# Fitting a minibinder to a helical surface of a DUF982 protein

How do you cover a greasy patch without stranding the charges around it? This site on a DUF982 domain-containing protein from the Rhizobium/Agrobacterium group presents methionine, phenylalanine, leucine and alanine along a helix, bordered by charged and polar side chains. Burying the middle releases water, but polar groups that lose their water need new partners.

All structures and outcomes here are computer predictions of binding, based on how a model rates the interface, rather than measurements.

Target sequence: MSQIIPVLFHGRWHPPVNLVEKTRVRQITGPAEAVRYMRENFTVTNPACSRAISICCAALRLEADHETAKMFFLAAYESEIQVRKSH

Starting minibinder, 90 residues: LEELKKVPGKLTDEQITELYFMAKRGESPEEILKLMIKKVNPKSIAGNFAALSLIKKLYANDPKKMEKYFKEVEKISPIAVKAYKRLFMQ

The binder meets the site with helices 2, 4 and 6. Each mutant is made from, and compared with, the current lead, initially the starting design. Residues belong to the binder unless labelled as the target's.

## 1. A46L and L87R

What happens with a larger side chain on helix 4, A46L, and a charge on helix 6, L87R?

Result: The pair is predicted to be tolerated, without gain, and is not kept. A46 touches target F72, while leucine also reaches target R51 and A75. R87 retains the contact with target L74 and hydrogen-bonds to the backbone of target N18. Meanwhile K24 loses its hydrogen bond to target T68, possibly offsetting these additions.

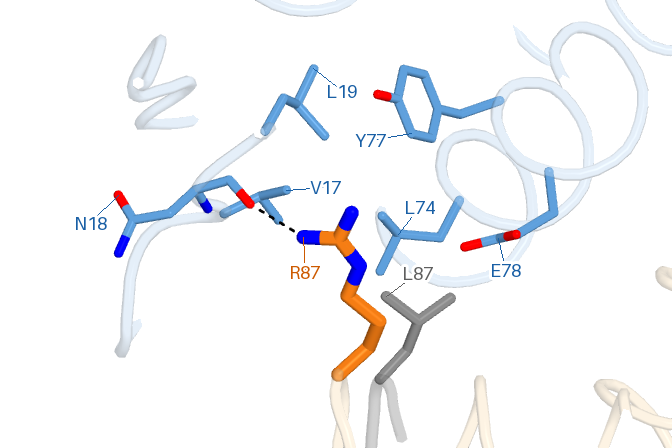
L87R near target N18, L74 and E78, with the old side chain gray, the new one orange and target residues blue. Each close-up shows one of several predicted models, with close polar atoms joined by dashes; the text goes by what most predictions agree on, which may be fewer bonds.

## 2. I45S and I79G

How does the design respond when I45S and I79G shrink two isoleucines?

Result: The modelled interface deteriorates sharply. I45, on helix 4, lies against target A75, E78 and S79, and I79, on helix 6, meets target Q82. The mutant cannot be placed reliably, plausibly because serine and glycine offer so little nonpolar surface.

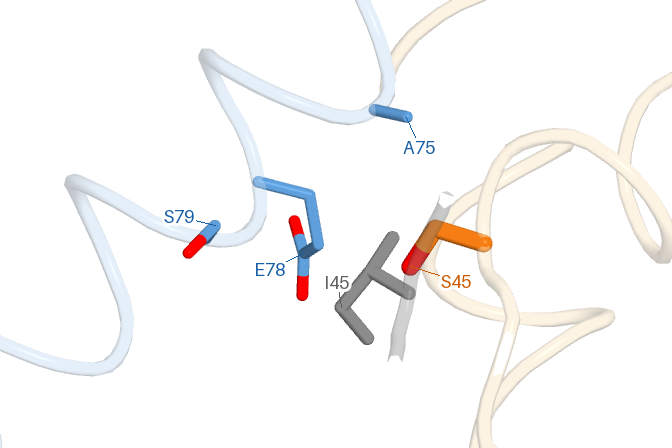
I45S beside target A75, E78 and S79.

## 3. T17Y and Y20S

Suppose T17Y and Y20S move a tyrosine one turn along helix 2. What follows?

Result: This is predicted to be severely damaging. Originally T17 touches target F72 and Y20 covers target M71, but no dependable arrangement emerges afterwards. The new ring may crowd one spot while serine leaves the other bare.

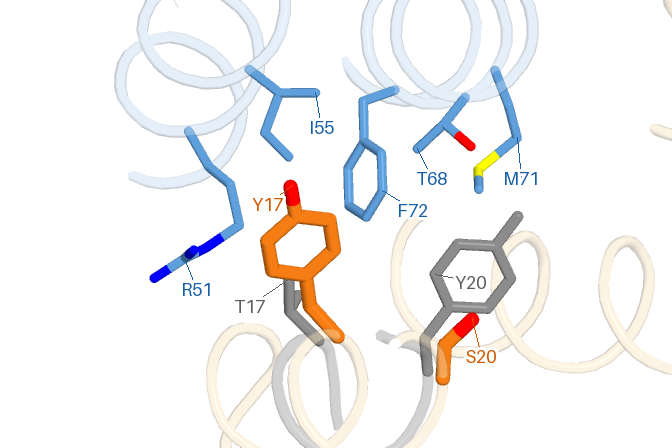
T17Y and Y20S overlaid on the earlier pose, near target T68, M71 and F72.

## 4. I45F and F88M

What if helix 4 gains a ring through I45F while helix 6 gives one up through F88M?

Result: The modelled interface improves, and this mutant becomes the current lead. F45 keeps isoleucine's contacts and extends to target Q82. M88 still meets target M71 and L74, and adds target K70. On helix 2, Y20 gains a hydrogen bond to target T68 and F21 reaches target F72. Broader coverage and a flexible methionine may both help the binder settle.

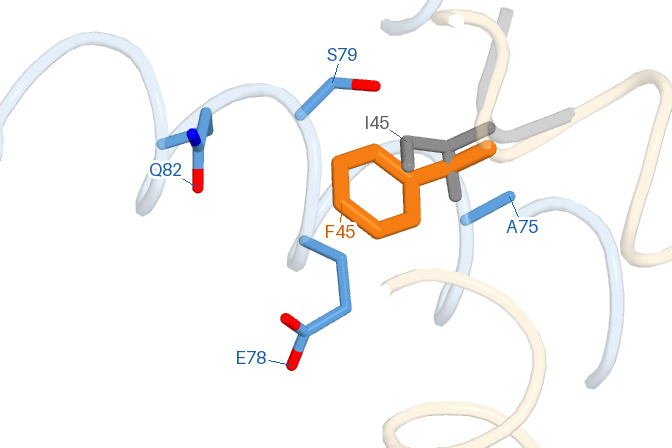
I45F beside target A75, E78, S79 and Q82.

## 5. S28N and M88F

What does restoring phenylalanine with M88F do, alongside the loop replacement S28N?

Result: The combination is predicted to be damaging. Position 28 has no stable target contact either way. F88 gives up target K70, and the contacts just gained by Y20 and F21 disappear. This suggests that methionine helps seat helix 2, although S28N could contribute to the loss.

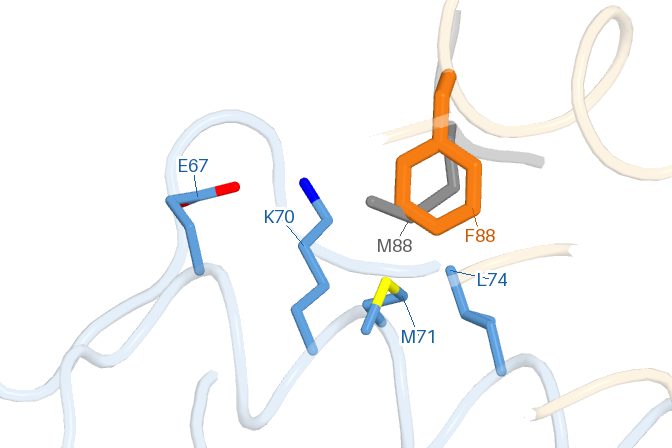
M88F near target K70, M71 and L74.

## 6. E2K and L87Q

How do a charge reversal on helix 1, E2K, and an amide on helix 6, L87Q, fare?

Result: Together they are predicted to be advantageous, and both enter the current lead. Residue 2 makes no lasting target contact. L87 rests against target L74 and E78, whereas glutamine keeps the former contact and hydrogen-bonds to the latter. An amide plausibly suits this border between grease and charge, though E2K may also matter. M88 loses touch with target K70.

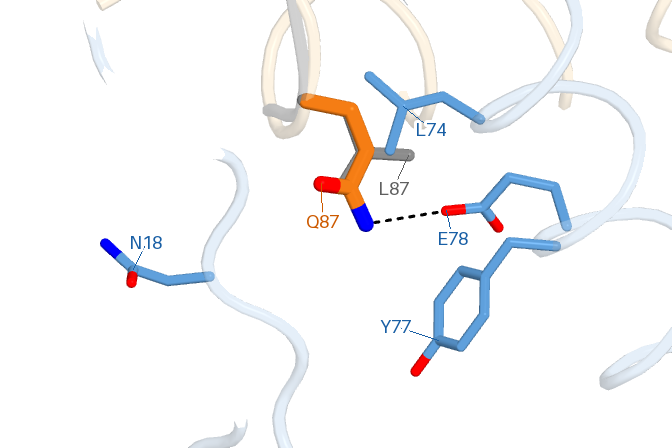
L87Q near target L74, Y77 and E78.

## 7. A46F and Q90D

What comes of a ring on helix 4, A46F, and an acid at the chain's end, Q90D?

Result: The modelled interface deteriorates. F46 reaches beyond alanine's partner, target F72, to target M71 and A75, while D90 newly grazes target P15. Salt bridges form elsewhere, but T17 loses target F72, and F45 loses target A75 and S79. The added ring may displace its neighbours.

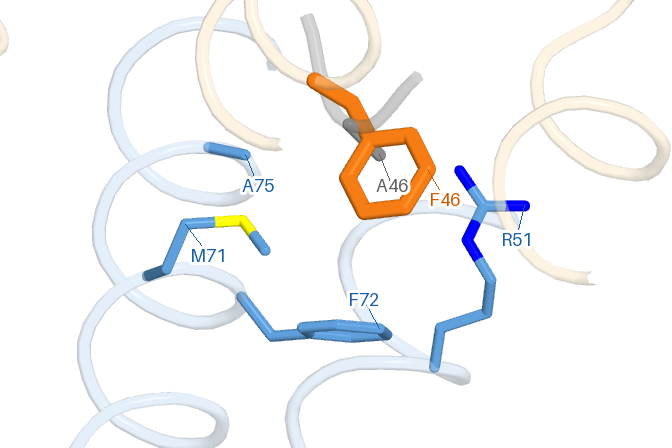
A46F among target M71, F72 and A75.

## 8. K24L and M88F

What if K24L removes a charge from helix 2, accompanied by M88F?

Result: These replacements are predicted to be damaging. K24 forms a salt bridge with target D65 and a hydrogen bond to target T68. Leucine can make neither and merely brushes that threonine, to which Y20 also loses its hydrogen bond. F88 adds target K70, so that contact alone is evidently no guide to success.

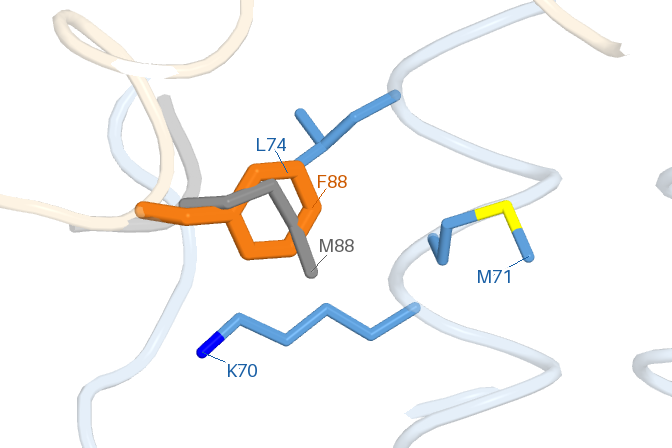
M88F beside target K70, M71 and L74.

## 9. K24R and F45L

K24R preserves a charge and F45L preserves hydrophobicity. What should we expect?

Result: The modelled interface deteriorates greatly, leaving the binder's placement uncertain. Arginine may not reproduce lysine's geometry at target D65 and T68, and leucine may be too small for the stretch from target A75 to Q82 that F45 covers. Either could be responsible.

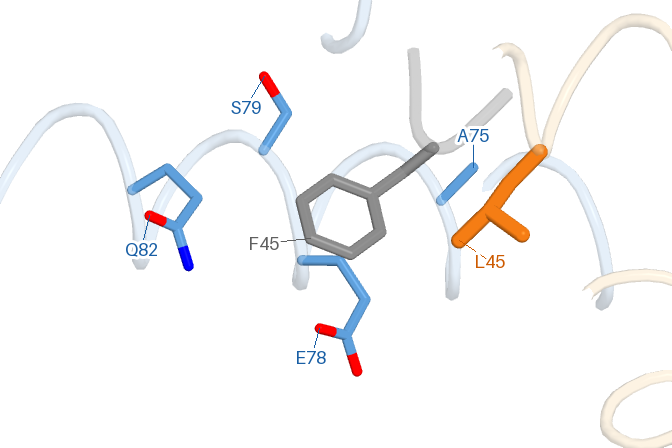
F45L beside target A75, E78, S79 and Q82.

## 10. P8K and T12S

Do the loop replacements P8K and T12S make a difference?

Result: The modelled interface is essentially unchanged, and the current lead stays. Neither position holds a target contact before or after, which probably explains the tolerance.

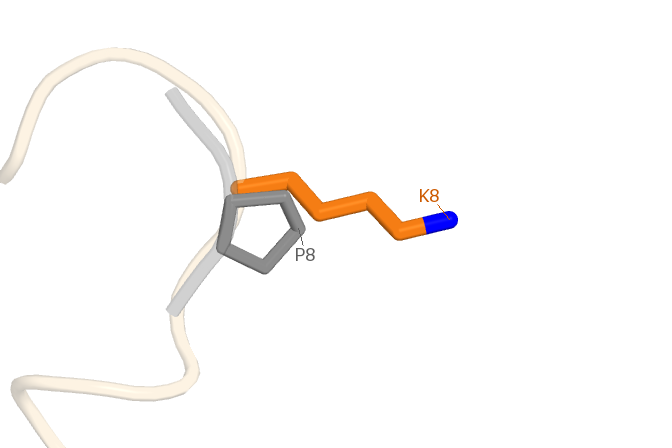
P8K, with no target residue near enough to draw.

## 11. E14D and F49V

What follows when E14D shortens an acid on helix 2 and F49V removes a ring from helix 4?

Result: The pair is predicted to be highly damaging. In the current lead, E14 forms a salt bridge with target R51, and F49 covers target M71, L74 and A75. The mutant has no trustworthy docking. Valine may leave a central hollow, and aspartate may fall short of the arginine.

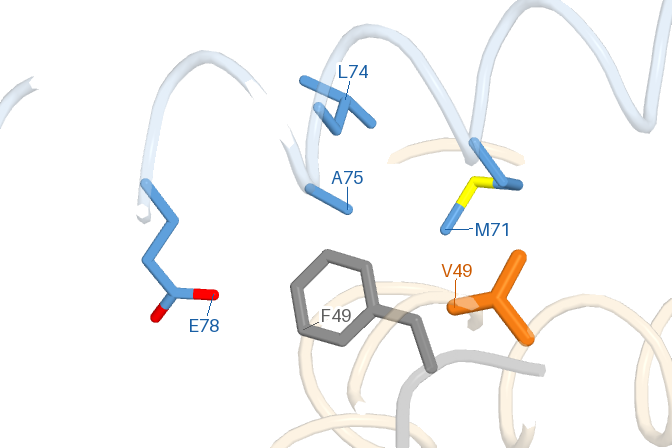
F49V facing target M71, L74 and A75.

## 12. E14Q and Y20N

How does helix 2 take to a pair of amides, E14Q and Y20N?

Result: The modelled interface deteriorates steeply, and no convincing complex emerges. Glutamine lacks the charge that pairs E14 with target R51. Asparagine can form hydrogen bonds, but is probably too short to imitate Y20, which bonds to target T68 while covering target M71 and F72.

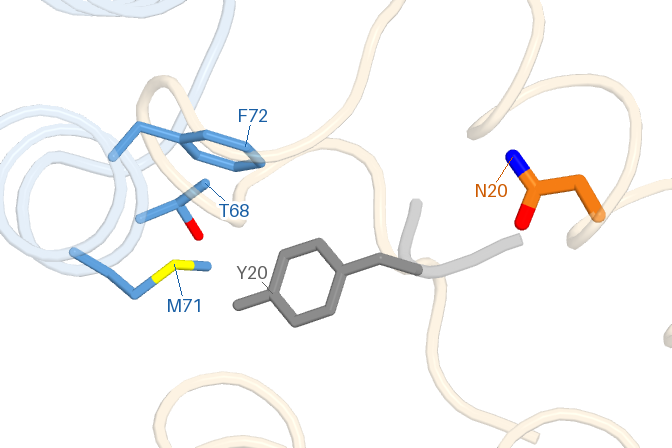
Y20N superimposed on the earlier pose, with target T68, M71 and F72.

## 13. Y20S and F45M

What happens when two rings give way to serine and methionine, in Y20S and F45M?

Result: The exchange is predicted to be severely damaging. Y20 covers target M71 and F72, and F45 lies farther along the same target helix. The new contacts cannot be assigned with confidence, but losing both broad surfaces is a likely cause.

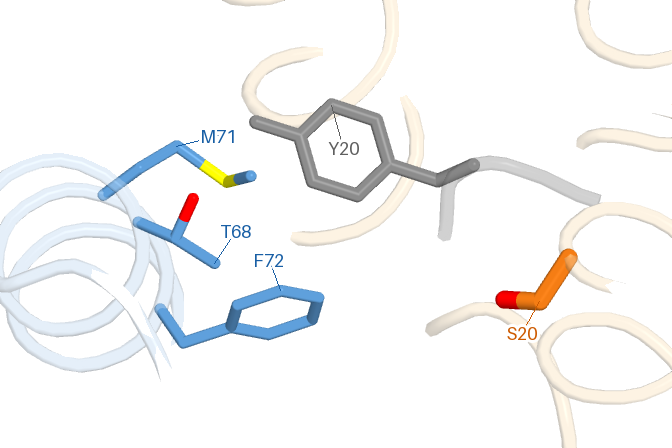
Y20S overlaid on the earlier pose, beside target T68, M71 and F72.

## 14. Y20R and A46M

What about the long, flexible side chains of Y20R and A46M?

Result: Here the modelled interface deteriorates drastically, with no reliable binding geometry. Both original residues touch target F72. Arginine would bring a charge to this nonpolar patch, and methionine may overfill alanine's space.

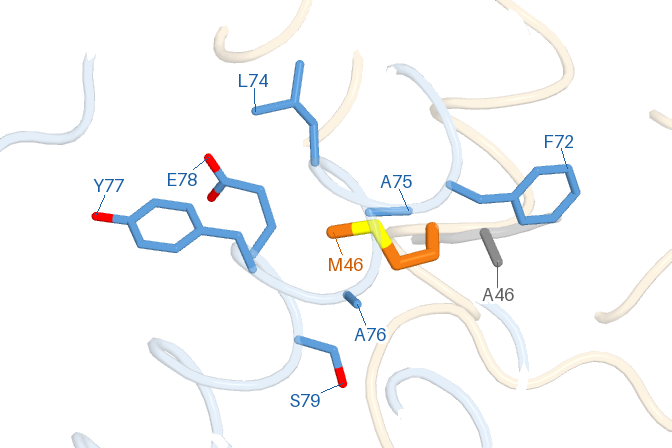
A46M placed on the earlier pose, near target F72, A75 and S79.

## 15. K24Y and F45M

Where does adding a ring with K24Y and removing one with F45M take us?

Result: This combination is predicted to be very damaging. The binder shifts, and Y24 lies against target E63, A64 and D65 without lysine's salt bridge. Of phenylalanine's former partners, M45 only skims target A75. Y20 leaves target M71 and F72 for target A64 and D65, suggesting a slide away from the hydrophobic centre.

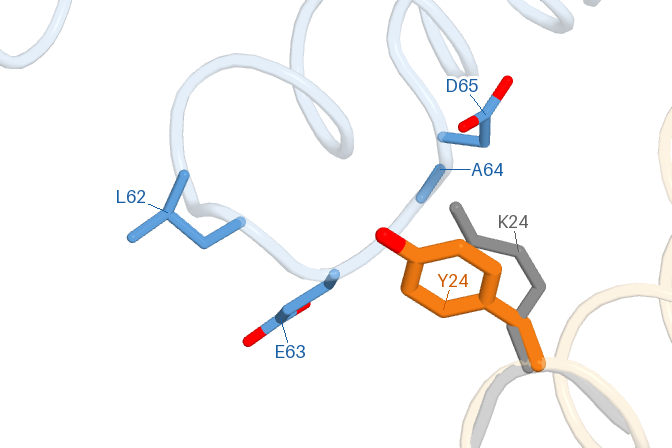
K24Y near target E63, A64 and D65, with the old binder overlaid on the new pose.

## 16. F45R and M88W

How does the site receive a cation from F45R and a large ring from M88W?

Result: The modelled interface deteriorates severely. Arginine might seem a partner for target E78, yet no credible pose appears. It may cover that region less well than F45, while tryptophan may be too bulky where M88 meets target M71 and L74.

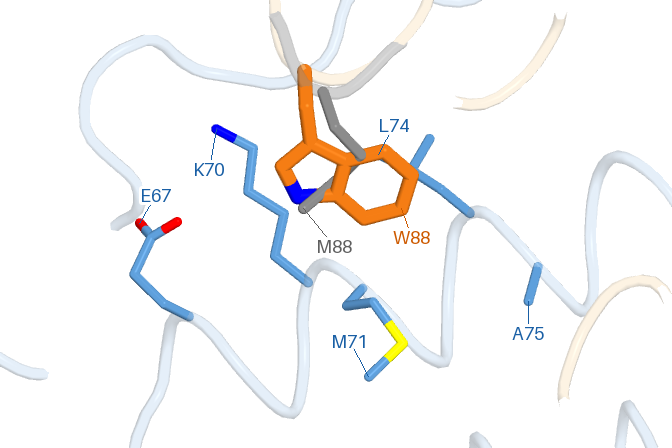
M88W superimposed on the earlier pose, near target K70, M71 and L74.

## 17. A46F and M88F

What do the phenylalanines of A46F and M88F do together?

Result: They are predicted to be strongly damaging. F46 adds target M71 and A75, and F88 adds target K70. However, T17 and Y20 lose target F72, and F21 loses target I55. As in mutant 7, a ring at 46 may wedge helix 2 away.

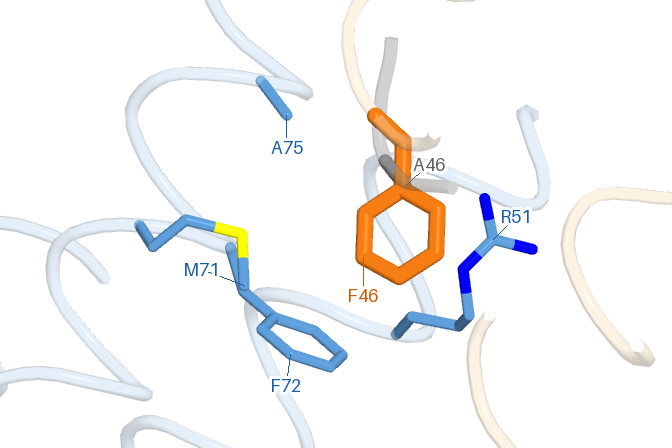
A46F near target R51, M71, F72 and A75.

## 18. M22K and A51I

What is the effect of M22K on helix 2 with A51I on helix 4?

Result: The modelled interface improves, making this the current lead. Neither position engages the target steadily, before or after, although M88 regains target K70. The contacts do not really explain the gain; an effect on the binder's own helices is possible.

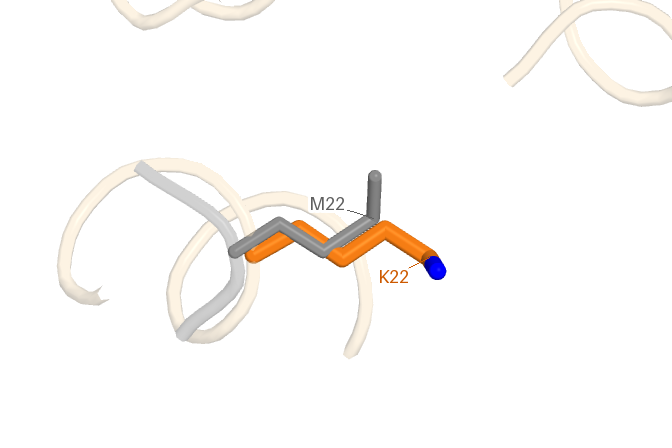
M22K, with no target residue within drawing range.

## 19. Y20F and S28D

What happens when Y20F removes a hydroxyl and S28D adds an acid to a loop?

Result: The pair is predicted to be tolerated, and the current lead is retained. F20 loses the hydrogen bond but still touches target T68, M71 and F72, while residue 28 remains without a regular partner. The ring therefore seems to matter more than its hydroxyl.

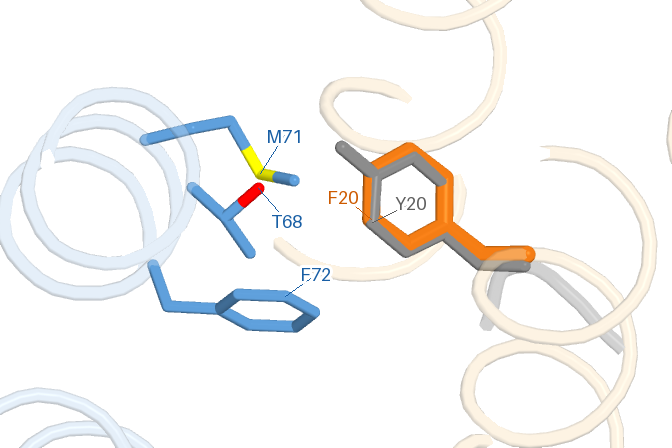
Y20F beside target T68, M71 and F72.

## What does this target want?

The best design is mutant 18, carrying E2K, M22K, I45F, A51I, L87Q and F88M. Its interface is confidently modelled and is predicted to be far better than the starting one.

Final sequence: LKELKKVPGKLTDEQITELYFKAKRGESPEEILKLMIKKVNPKSFAGNFAILSLIKKLYANDPKKMEKYFKEVEKISPIAVKAYKRQMMQ

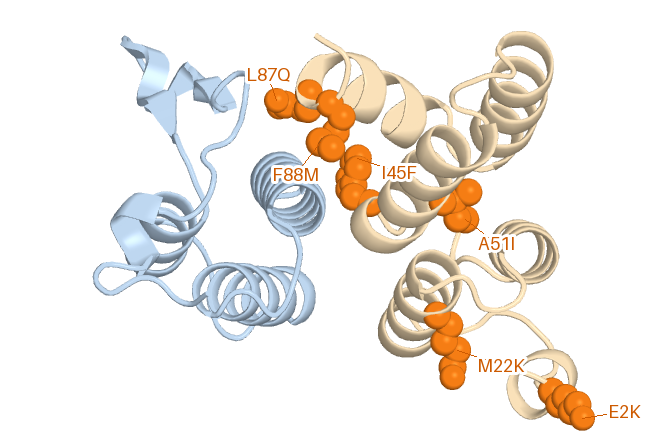
The final complex, with the target pale blue, the binder pale orange and side chains that differ from the start as orange spheres.

The predictions favor aromatic coverage along the target helix: tyrosine or phenylalanine at 20 over target M71 and F72, F49 over target M71, L74 and A75, and F45 reaching from target A75 to Q82. T17 and F21 complete the cover around target F72. Beside these rings, they favor alanine at 46, where leucine also appears tolerable, and flexible methionine at 88.

At the border, the favored design matches charges and hydrogen bonds: E14 with target R51, K24 with target D65 and T68, and R86 and Q87 with target E78.

Because the replacements come in pairs, these individual preferences remain inferences. On that footing, the predictions argue against removing the rings at 20, 45 or 49, adding rings at 46 or 88, and disturbing E14 or K24. They favor side chains that fit while leaving their neighbours' contacts in place.